Researcher: The target is a minor tail protein from an unclassified Benedictvirus, and the binder is a nanobody.
Target sequence: MAIQFRTQEIYANDLEVGDSFLYRDQYICTIEGIEDRGDKSLLLRVVSTTFGGMDLRFDVILRNWDVATVVIAVEVK
Starting nanobody: QVQLVESGGGLVQAEGSLRLSCLVSGDVSDLFLPGWYRQAPGKQREFVARILSLDGTLYADSVRGRFTISKDNSKKTLYLQMGSLQPEDTAVYYCRLIDDGIYWGQGTQVTVSS

The two are predicted to dock like this:
């Protein structure tokens, strides 16, 4: 029983609410909101769920051309 | 190449129901994770619902409790069951997928009359 993620690098400017990405190579964060900051950067409001089922909500700031590692599929091996 | 085709839109009276389908064709993974978005006239496109990577779902606050997202992996089809429809749900509805590229469907019009 191993869960693997297929991922793809996507520019931040192409992200949409509902996309999930790997934050700091460790956490799966799902985007709940996106704000254009007007300086070619985005404020992403994200949620990450812990093993205990507690949601952690925080902000991530990316420049429009920064790359996010988006989770596009889940495989169970 | 991936193609997305939405269907099932139409005119419906308020409090009515409608089911949208998004057929995904092309070389996609078996466990693809598409989502629904919508755009009303004069507004920016907004998120509606998505199936999450770990067997969850995410809904916009405006549709939670009224809409249900699901998919059928064998038919490579994403569904959106829309209930208790209101005039503010009037929009073109799009499905979106990331799989070796970013793909959008052409959209299907949903019009809810009062």
């Amino acid at each position: 029983m191993a869960i693997q993620f297929r991922t793809q690098e996507i520019y931040a400017n192409d992200l949409e609410v509902g996309d999930s990405f790997l934050y700091r190579d460790q956490y799966i964060c799902t985007i709940e909101g996106i704000e254009d900051r007007g300086d070619k950067s985005l404020l992403l409001r994200v949620v990450s769920t812990t093993f205990g089922g507690m949601d952690l909500r925080f902000d991530v700031i990316l420049r429009n051309w920064d790359v996010a590692t988006v989770v596009i599929a889940v495989e169970v091996k | 190449q991936v193609q997305l085709v939405e269907s099932g839109g139409g005119l419906v009276q308020a409090e009515g129901s409608l089911r949208l389908s998004c057929l995904v064709s092309g070389d996609v993974s078996d466990l693809f994770l598409p989502g629904w978005y919508r755009q009303a006239p004069g507004k920016q496109r907004e998120f509606v619902a998505r199936i999450l990577s770990l067997d969850g779902t995410l809904y916009a606050d405006s549709v939670r409790g009224r809409f249900t997202i699901s998919k059928d992996n064998s038919k490579k089809t994403l569904y959106l069951q829309m209930g208790s429809l209101q005039p503010e749900d009037t929009a073109v509805y799009y499905c979106r997928l990331i799989d070796d590229g970013i793909y959008w469907g052409q959209g299907t019009q949903v019009t809810v009359s009062s």
Every structure and every outcome here is computed, by comparing how favorably a structure prediction model rates each interface, and none is measured. First, what does L33->V + D100->G do to the starting design?

Modeller: Binder L33, in CDR1, packs against I72 and A73 of the target. D100, in CDR3, hydrogen-bonds through its own backbone to target Q8. The mutant ranks about level with the start, so the start remains the current lead. V33 only grazes I72, while G100 keeps the backbone bond. That bond doesn't need the aspartate side chain, which may be why its loss costs little.

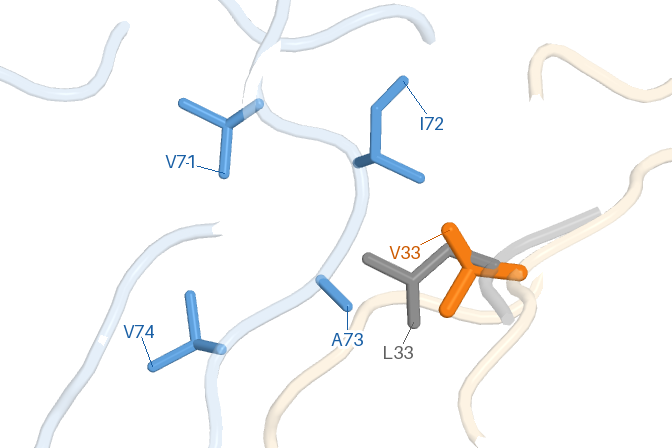
L33->V beside target residues V71, I72, A73 and V74, with the old side chain gray, the new one orange and the target blue. Throughout, dashed lines are the polar contacts of just the one model drawn; the description keeps to bonds found in a majority of the models.

Researcher: And L33->S + R96->K?

Modeller: L33 has the I72 and A73 packing just described. R96, in CDR3, does more: its side chain hydrogen-bonds to the backbone of target D14, packs on E16 and forms a salt bridge with D19. This mutant ranks far lower, and the lead stands. The model can't place either new side chain reliably. Serine is small and polar where leucine met nonpolar residues, and lysine keeps the charge but not arginine's shape; either could be at fault.

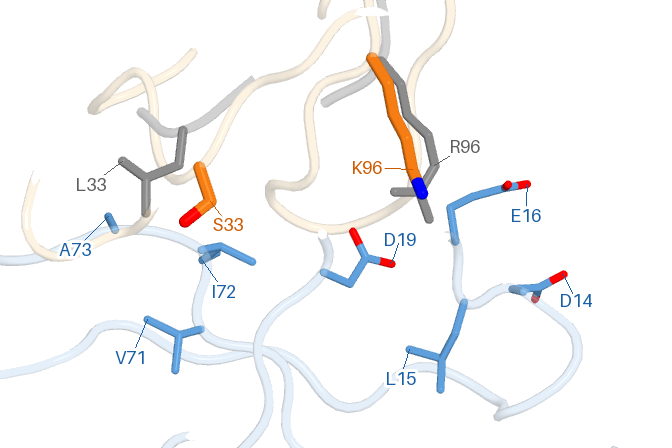
L33->S and R96->K, laid onto the earlier design's pose, near target D14, E16, D19, I72 and A73.

Researcher: Staying in CDR3, what about D100->R + I102->V?

Modeller: D100 offers its backbone bond to target Q8, and I102 packs on target I10 and D14. The model puts this mutant lower than the lead, which is unchanged. Neither replacement has a dependable position, so the contacts don't say which one hurts. A large, charged arginine is the more drastic change.

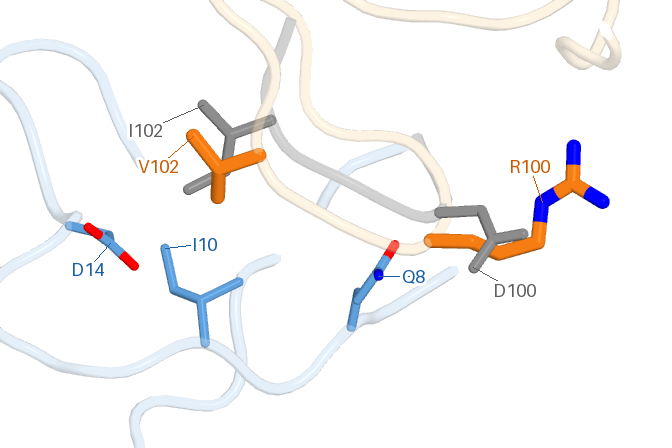
D100->R and I102->V near target Q8, I10 and D14.

Researcher: Now CDR2: S53->N + L54->G?

Modeller: S53 makes only slight contact with target I28, V71 and V74, whereas L54 packs on target F5. The pair is far less likely to bind, by the model, and isn't kept. The new residues have no trustworthy placement. Glycine has no side chain to offer F5, a plausible reason for the fall, though S53->N isn't ruled out.

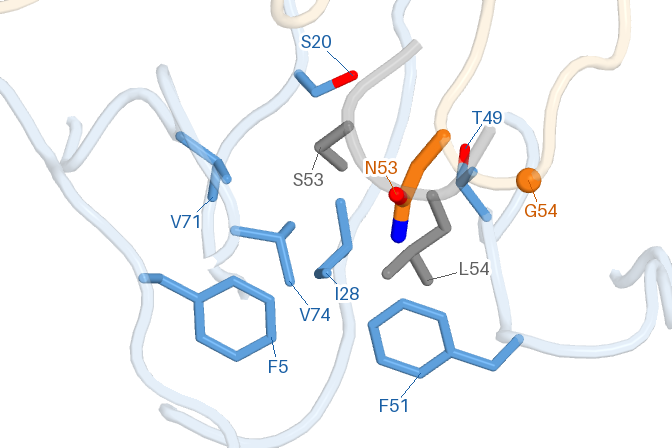
S53->N and L54->G near target F5, I28, V71 and V74.

Researcher: What of S29->R + R50->D?

Modeller: S29, in CDR1, lightly touches target R6 and A73. R50, in CDR2, packs on target G18 and hydrogen-bonds to its backbone. The mutant ranks far lower, with no settled pose for either residue, and the lead stays put. Both charges may be misplaced: R29 would sit near the target's R6, and D50 near its D19.

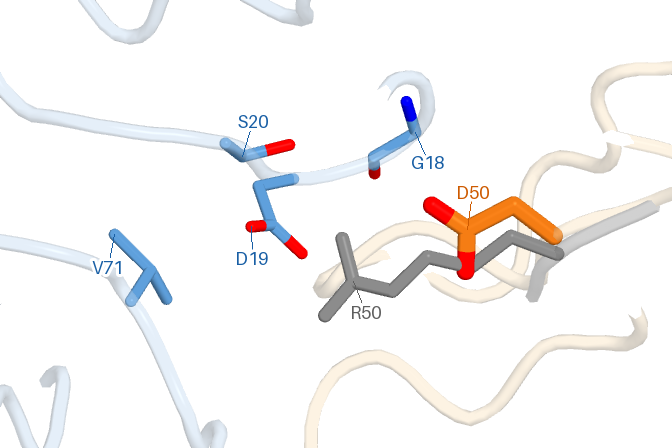
R50->D, laid onto the earlier design's pose, near target G18, D19, S20 and V71.

Researcher: Then S29->D + S53->G?

Modeller: Both serines make only faint contacts, S29 with target R6 and A73, S53 with I28, V71 and V74. This mutant ranks higher and becomes the current lead, carrying both replacements forward. D29 now packs on R6 and A73, while G53 has no lasting contact. An acid beside a basic arginine is a sensible match, though the two replacements weren't separated.

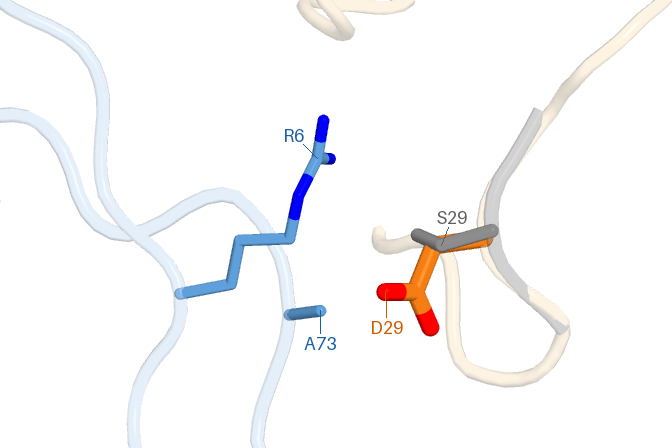
S29->D beside target R6 and A73.

Researcher: On that lead, what about R50->Q + R96->Y?

Modeller: R50 now also hydrogen-bonds to target S20, besides its G18 contacts. R96 still engages D14, E16 and D19. The model rates the mutant far less likely to bind, so the lead is kept. Neither new side chain is placed with confidence. Both replacements remove a positive charge near acidic target residues, which probably matters.

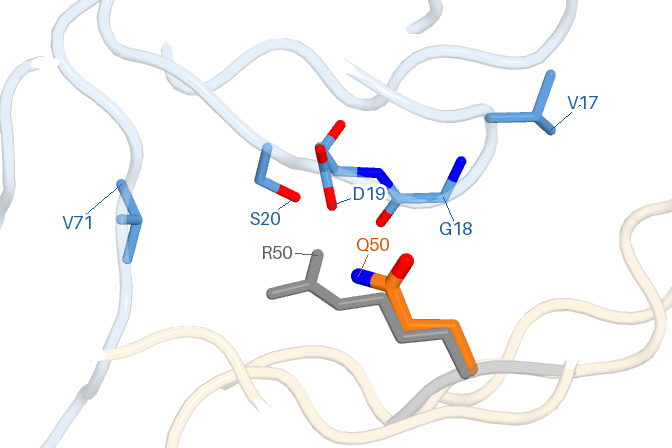
R50->Q, laid onto the earlier design's pose, near target V17, G18, D19, S20 and V71.

Researcher: And P34->L + L52->M?

Modeller: P34, in CDR1, has no steady contact with the target. L52, in CDR2, brushes G18, S20, T30 and V74. The mutant ranks higher, and both replacements join the current lead. M52 packs on target V71, I72 and A73, and binder F32 gains packing on R6, I72 and A73. Some contacts from L31, L33 and L54 disappear. Methionine's long, nonpolar side chain suits that strand; L34's share is unclear.

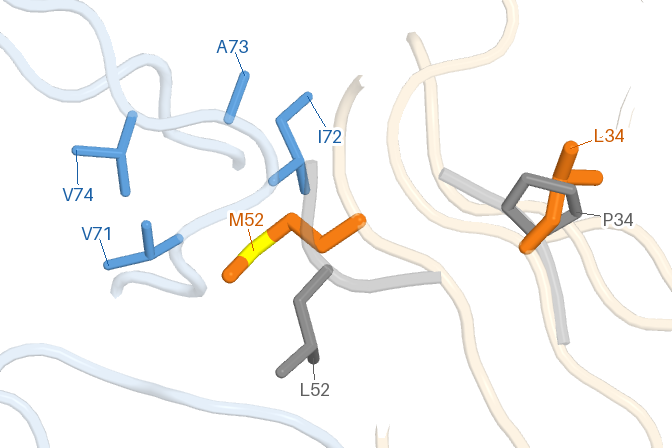
P34->L and L52->M, with the old binder laid onto the new pose, near target V71, I72, A73 and V74.

Researcher: Would R50->K + I98->L be a gentler change?

Modeller: In chemistry, yes. R50 holds G18 and S20, and I98, in CDR3, packs on target Q8 and I72. Even so, the mutant ranks far lower and is dropped. K50 keeps its G18 contacts but loses the bond to S20; L98 keeps I72 but loses Q8. Binder F32 and M52 also lose packing. Positive charge alone may not be enough at position 50, though I98->L could contribute.

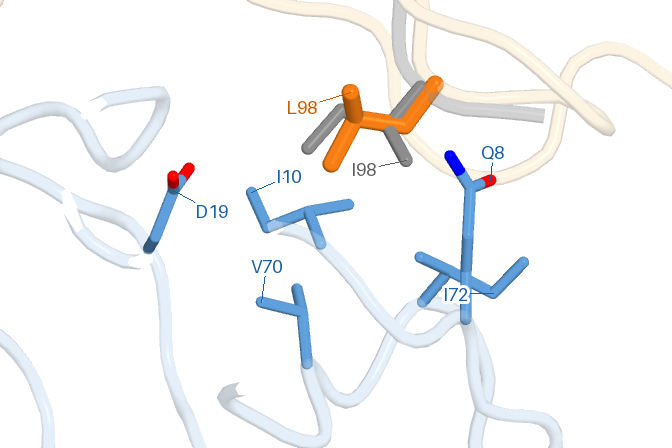
I98->L near target Q8, I10 and I72.

Researcher: How does F32->W + L33->H fare?

Modeller: F32 packs on target R6, I72 and A73, and L33 on I72. The mutant falls far below the lead, which doesn't change, and the model finds no convincing pose for either residue. Tryptophan is bulkier and histidine more polar than what they replace, so size or polarity could be the problem.

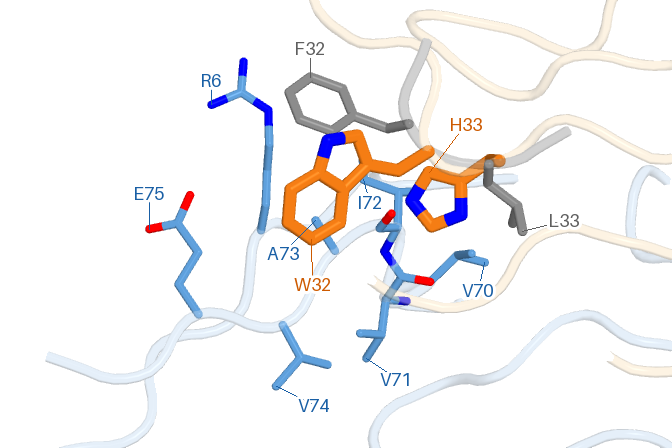
F32->W and L33->H, laid onto the earlier design's pose, near target R6, I72 and A73.

Researcher: And F32->L + L58->D?

Modeller: F32 has the packing just listed, while L58, in CDR2, only skims target G18 and T30. By the model, this mutant is far less likely to bind, and the lead survives. L32 is left with a light touch on I72, and D58 has no stable contact. Losing the aromatic ring or adding a charge could explain it; this pair can't say which.

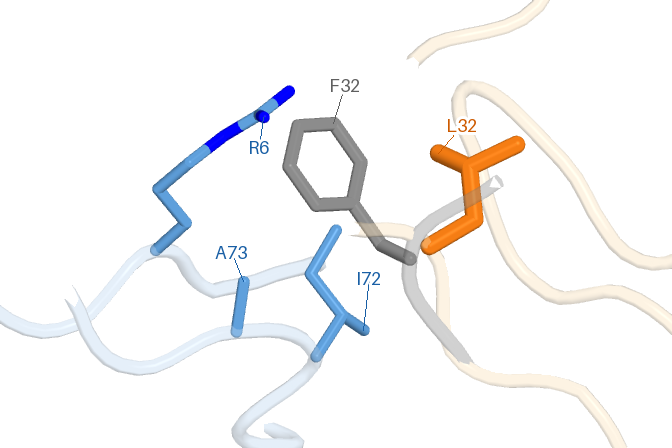
F32->L near target R6, I72 and A73.

Researcher: R50->E + I98->N?

Modeller: R50 still binds G18 and S20, and I98 still packs on Q8 and I72. The mutant ranks far lower, so nothing is carried forward, and both replacements lack a reliable position. E50 would put a negative charge near target D19, and N98 a polar group near I72. Neither looks favorable.

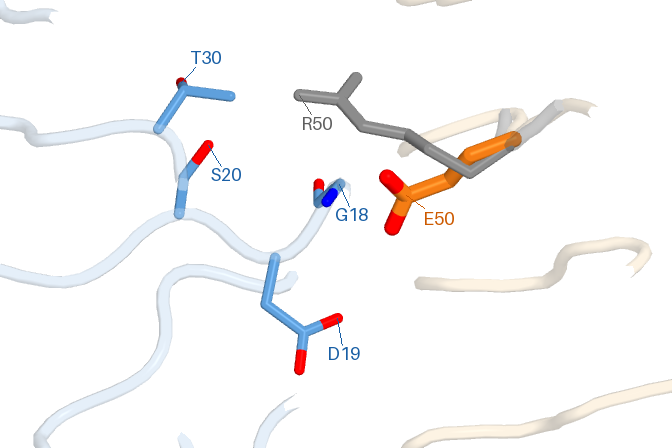
R50->E, laid onto the earlier design's pose, near target G18, D19, S20 and T30.

Researcher: Let me return to CDR1 with F32->L + L33->V.

Modeller: F32 packs on R6, I72 and A73, and L33 on I72. This mutant ranks level with the current lead, which is retained. L32 keeps R6 and I72, V33 keeps I72, and binder D30 gains a salt bridge with target R6, while M52 and I98 each lose a contact. Nonpolar character seems to suffice here. It also casts more suspicion on L58->D in the earlier pair.

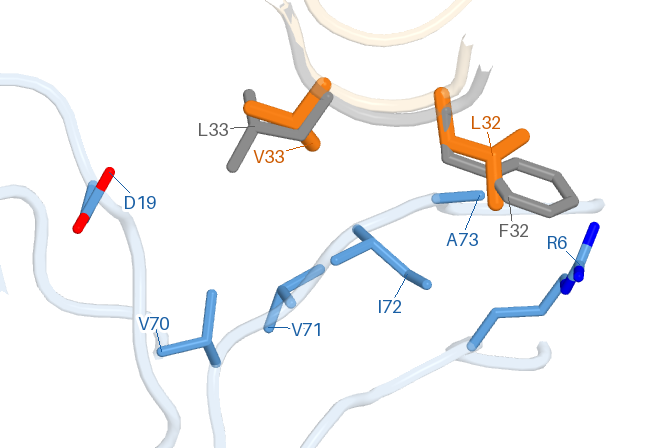
F32->L and L33->V near target R6, I72 and A73.

Researcher: What about D99->M + I102->V, both in CDR3?

Modeller: D99 touches target Q8 and I72 only lightly; I102 packs on I10 and D14. The mutant ranks higher, and both replacements enter the current lead. M99 touches the same residues just as lightly, and V102 keeps I10 but not D14. Elsewhere, I98 gains packing on I10, and L33 a backbone-to-backbone bond with I72. A nonpolar methionine may sit better near I72 than an acid does. Valine at 102 is evidently tolerable here, despite the earlier loss alongside D100->R.

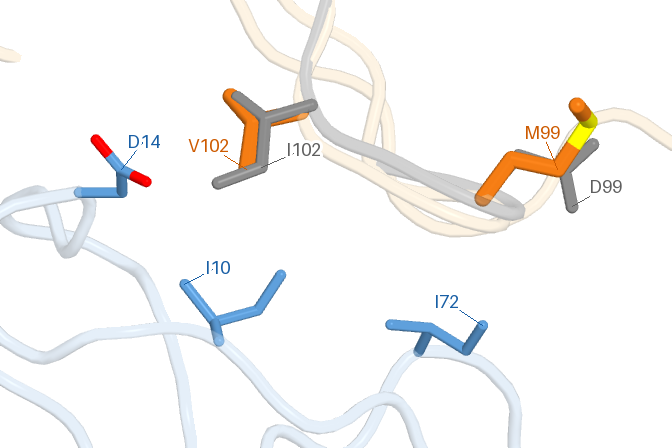
D99->M and I102->V near target I10, D14 and I72.

Researcher: R50->Y + G101->D?

Modeller: R50 keeps its G18 and S20 contacts, and G101, in CDR3, barely reaches Q8. The result ranks far below the lead, which stays. Neither replacement settles into a clear pose. Tyrosine lacks arginine's charge, and D101 adds a negative one, so both are suspects.

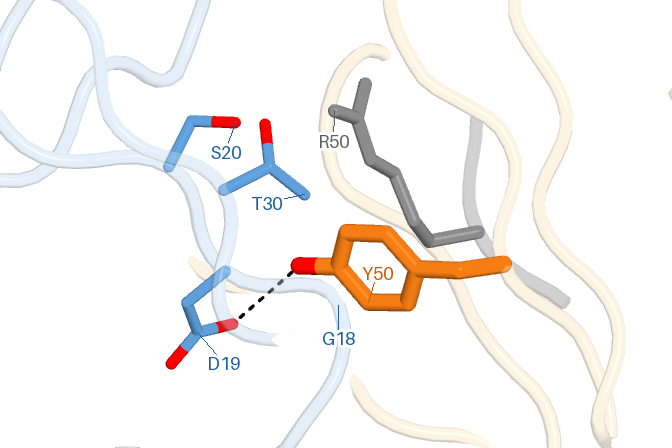
R50->Y near target G18, D19, S20 and T30.

Researcher: And V28->T + L33->M?

Modeller: V28, in CDR1, has no steady target contact. L33 packs on I72 and shares the backbone bond with it. The model ranks this mutant higher, making it the current lead with both replacements. M33 still packs on I72, but the backbone bond goes, as does M52's packing on A73. The listed contacts therefore don't explain the gain; methionine at least stays nonpolar against I72.

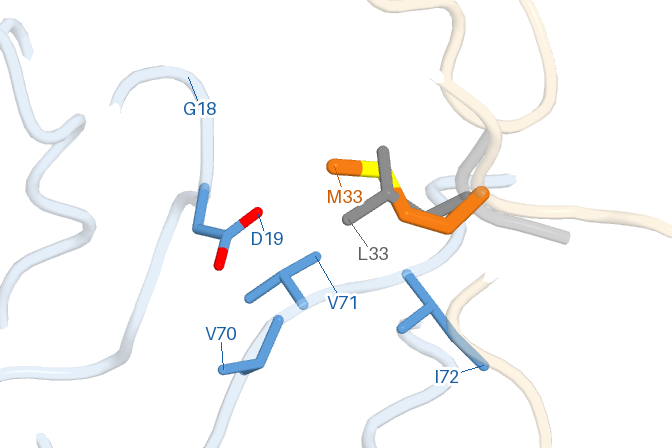
L33->M near target G18, D19, V70, V71 and I72.

Researcher: Does M33->Q + G101->T help?

Modeller: M33 packs on I72, and G101 lightly touches Q8 and I10. The mutant ranks lower, and the lead holds. Q33 gains a hydrogen bond to target D19 and still packs on I72; T101 touches only I10. A polar side chain against I72 may cost more than the new bond returns.

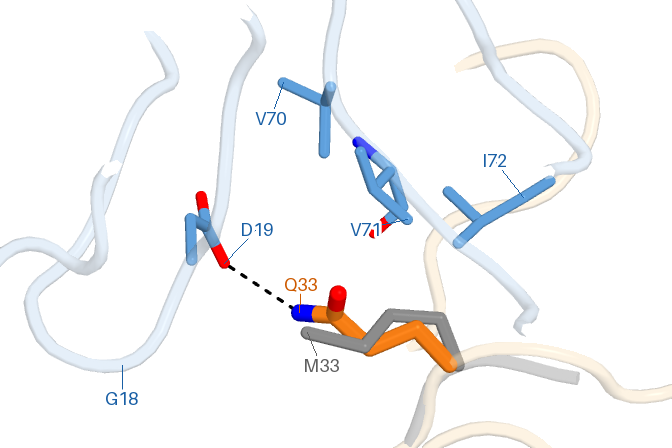
M33->Q near target G18, D19, V70, V71 and I72.

Researcher: And D100->N + G101->T?

Modeller: D100 and G101 both make light contact with Q8, and G101 also with I10. The mutant is as likely to bind as the lead, by the model, so the lead isn't replaced. N100 forms a backbone bond to Q8, and T101 still grazes I10. Since T101 is tolerated here, M33->Q looks the likelier culprit in the previous mutant.

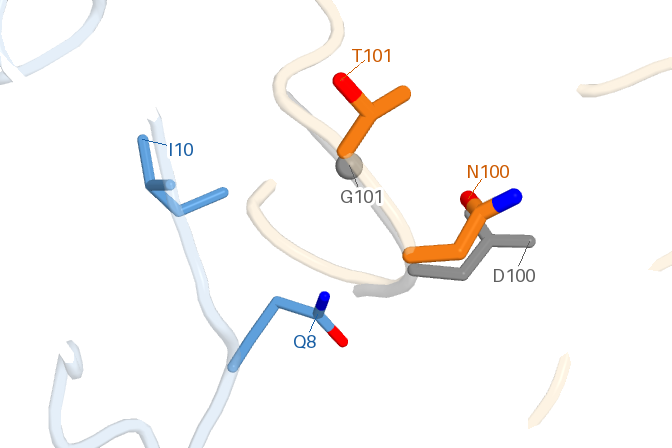
D100->N and G101->T near target Q8 and I10.

Researcher: So which design ends up best?

Modeller: The lead from V28->T + L33->M. It also carries S29->D, S53->G, P34->L, L52->M, D99->M and I102->V, and it ranks far higher than the start.
Best design: QVQLVESGGGLVQAEGSLRLSCLVSGDTDDLFMLGWYRQAPGKQREFVARIMGLDGTLYADSVRGRFTISKDNSKKTLYLQMGSLQPEDTAVYYCRLIMDGVYWGQGTQVTVSS

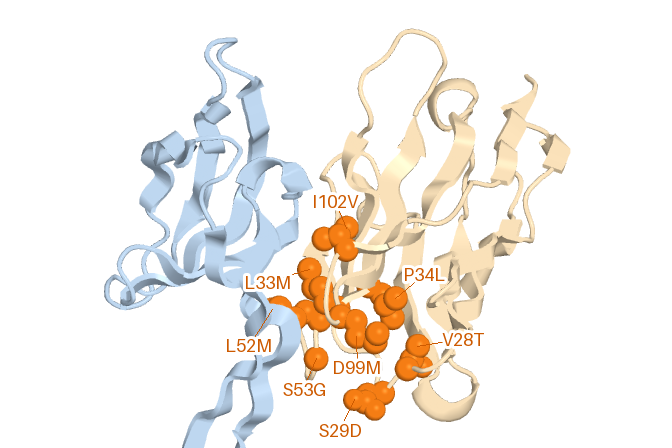
The whole complex, target pale blue and binder pale orange, with the side chains that differ from the start as orange spheres.

Researcher: What does this target want from a binder?

Modeller: The predictions favor arginine at 50 and 96, facing the target's G18 to S20 and its acidic D14, E16 and D19. Five different replacements at R50 and two at R96 all rank far lower, though always in pairs. R45, which pairs with E16, is untested, as are Y37, F47 and W104.

Against I72 and its neighbors, they favor nonpolar side chains: methionine, leucine or valine at 33, phenylalanine or perhaps leucine at 32, and methionine at 52. Serine, histidine and glutamine at 33 appear only in lower-ranking mutants. Isoleucine at 98 is worth keeping, but its replacements were tried only alongside changes at R50. Valine at 102 looks acceptable, and so does methionine at 99.

An acid at 29 suits target R6. Position 100 works mainly through its backbone, so glycine and asparagine are tolerated, while arginine is doubtful. Best avoided are acids at 50 and probably 58, and, less certainly, the loss of leucine at 54.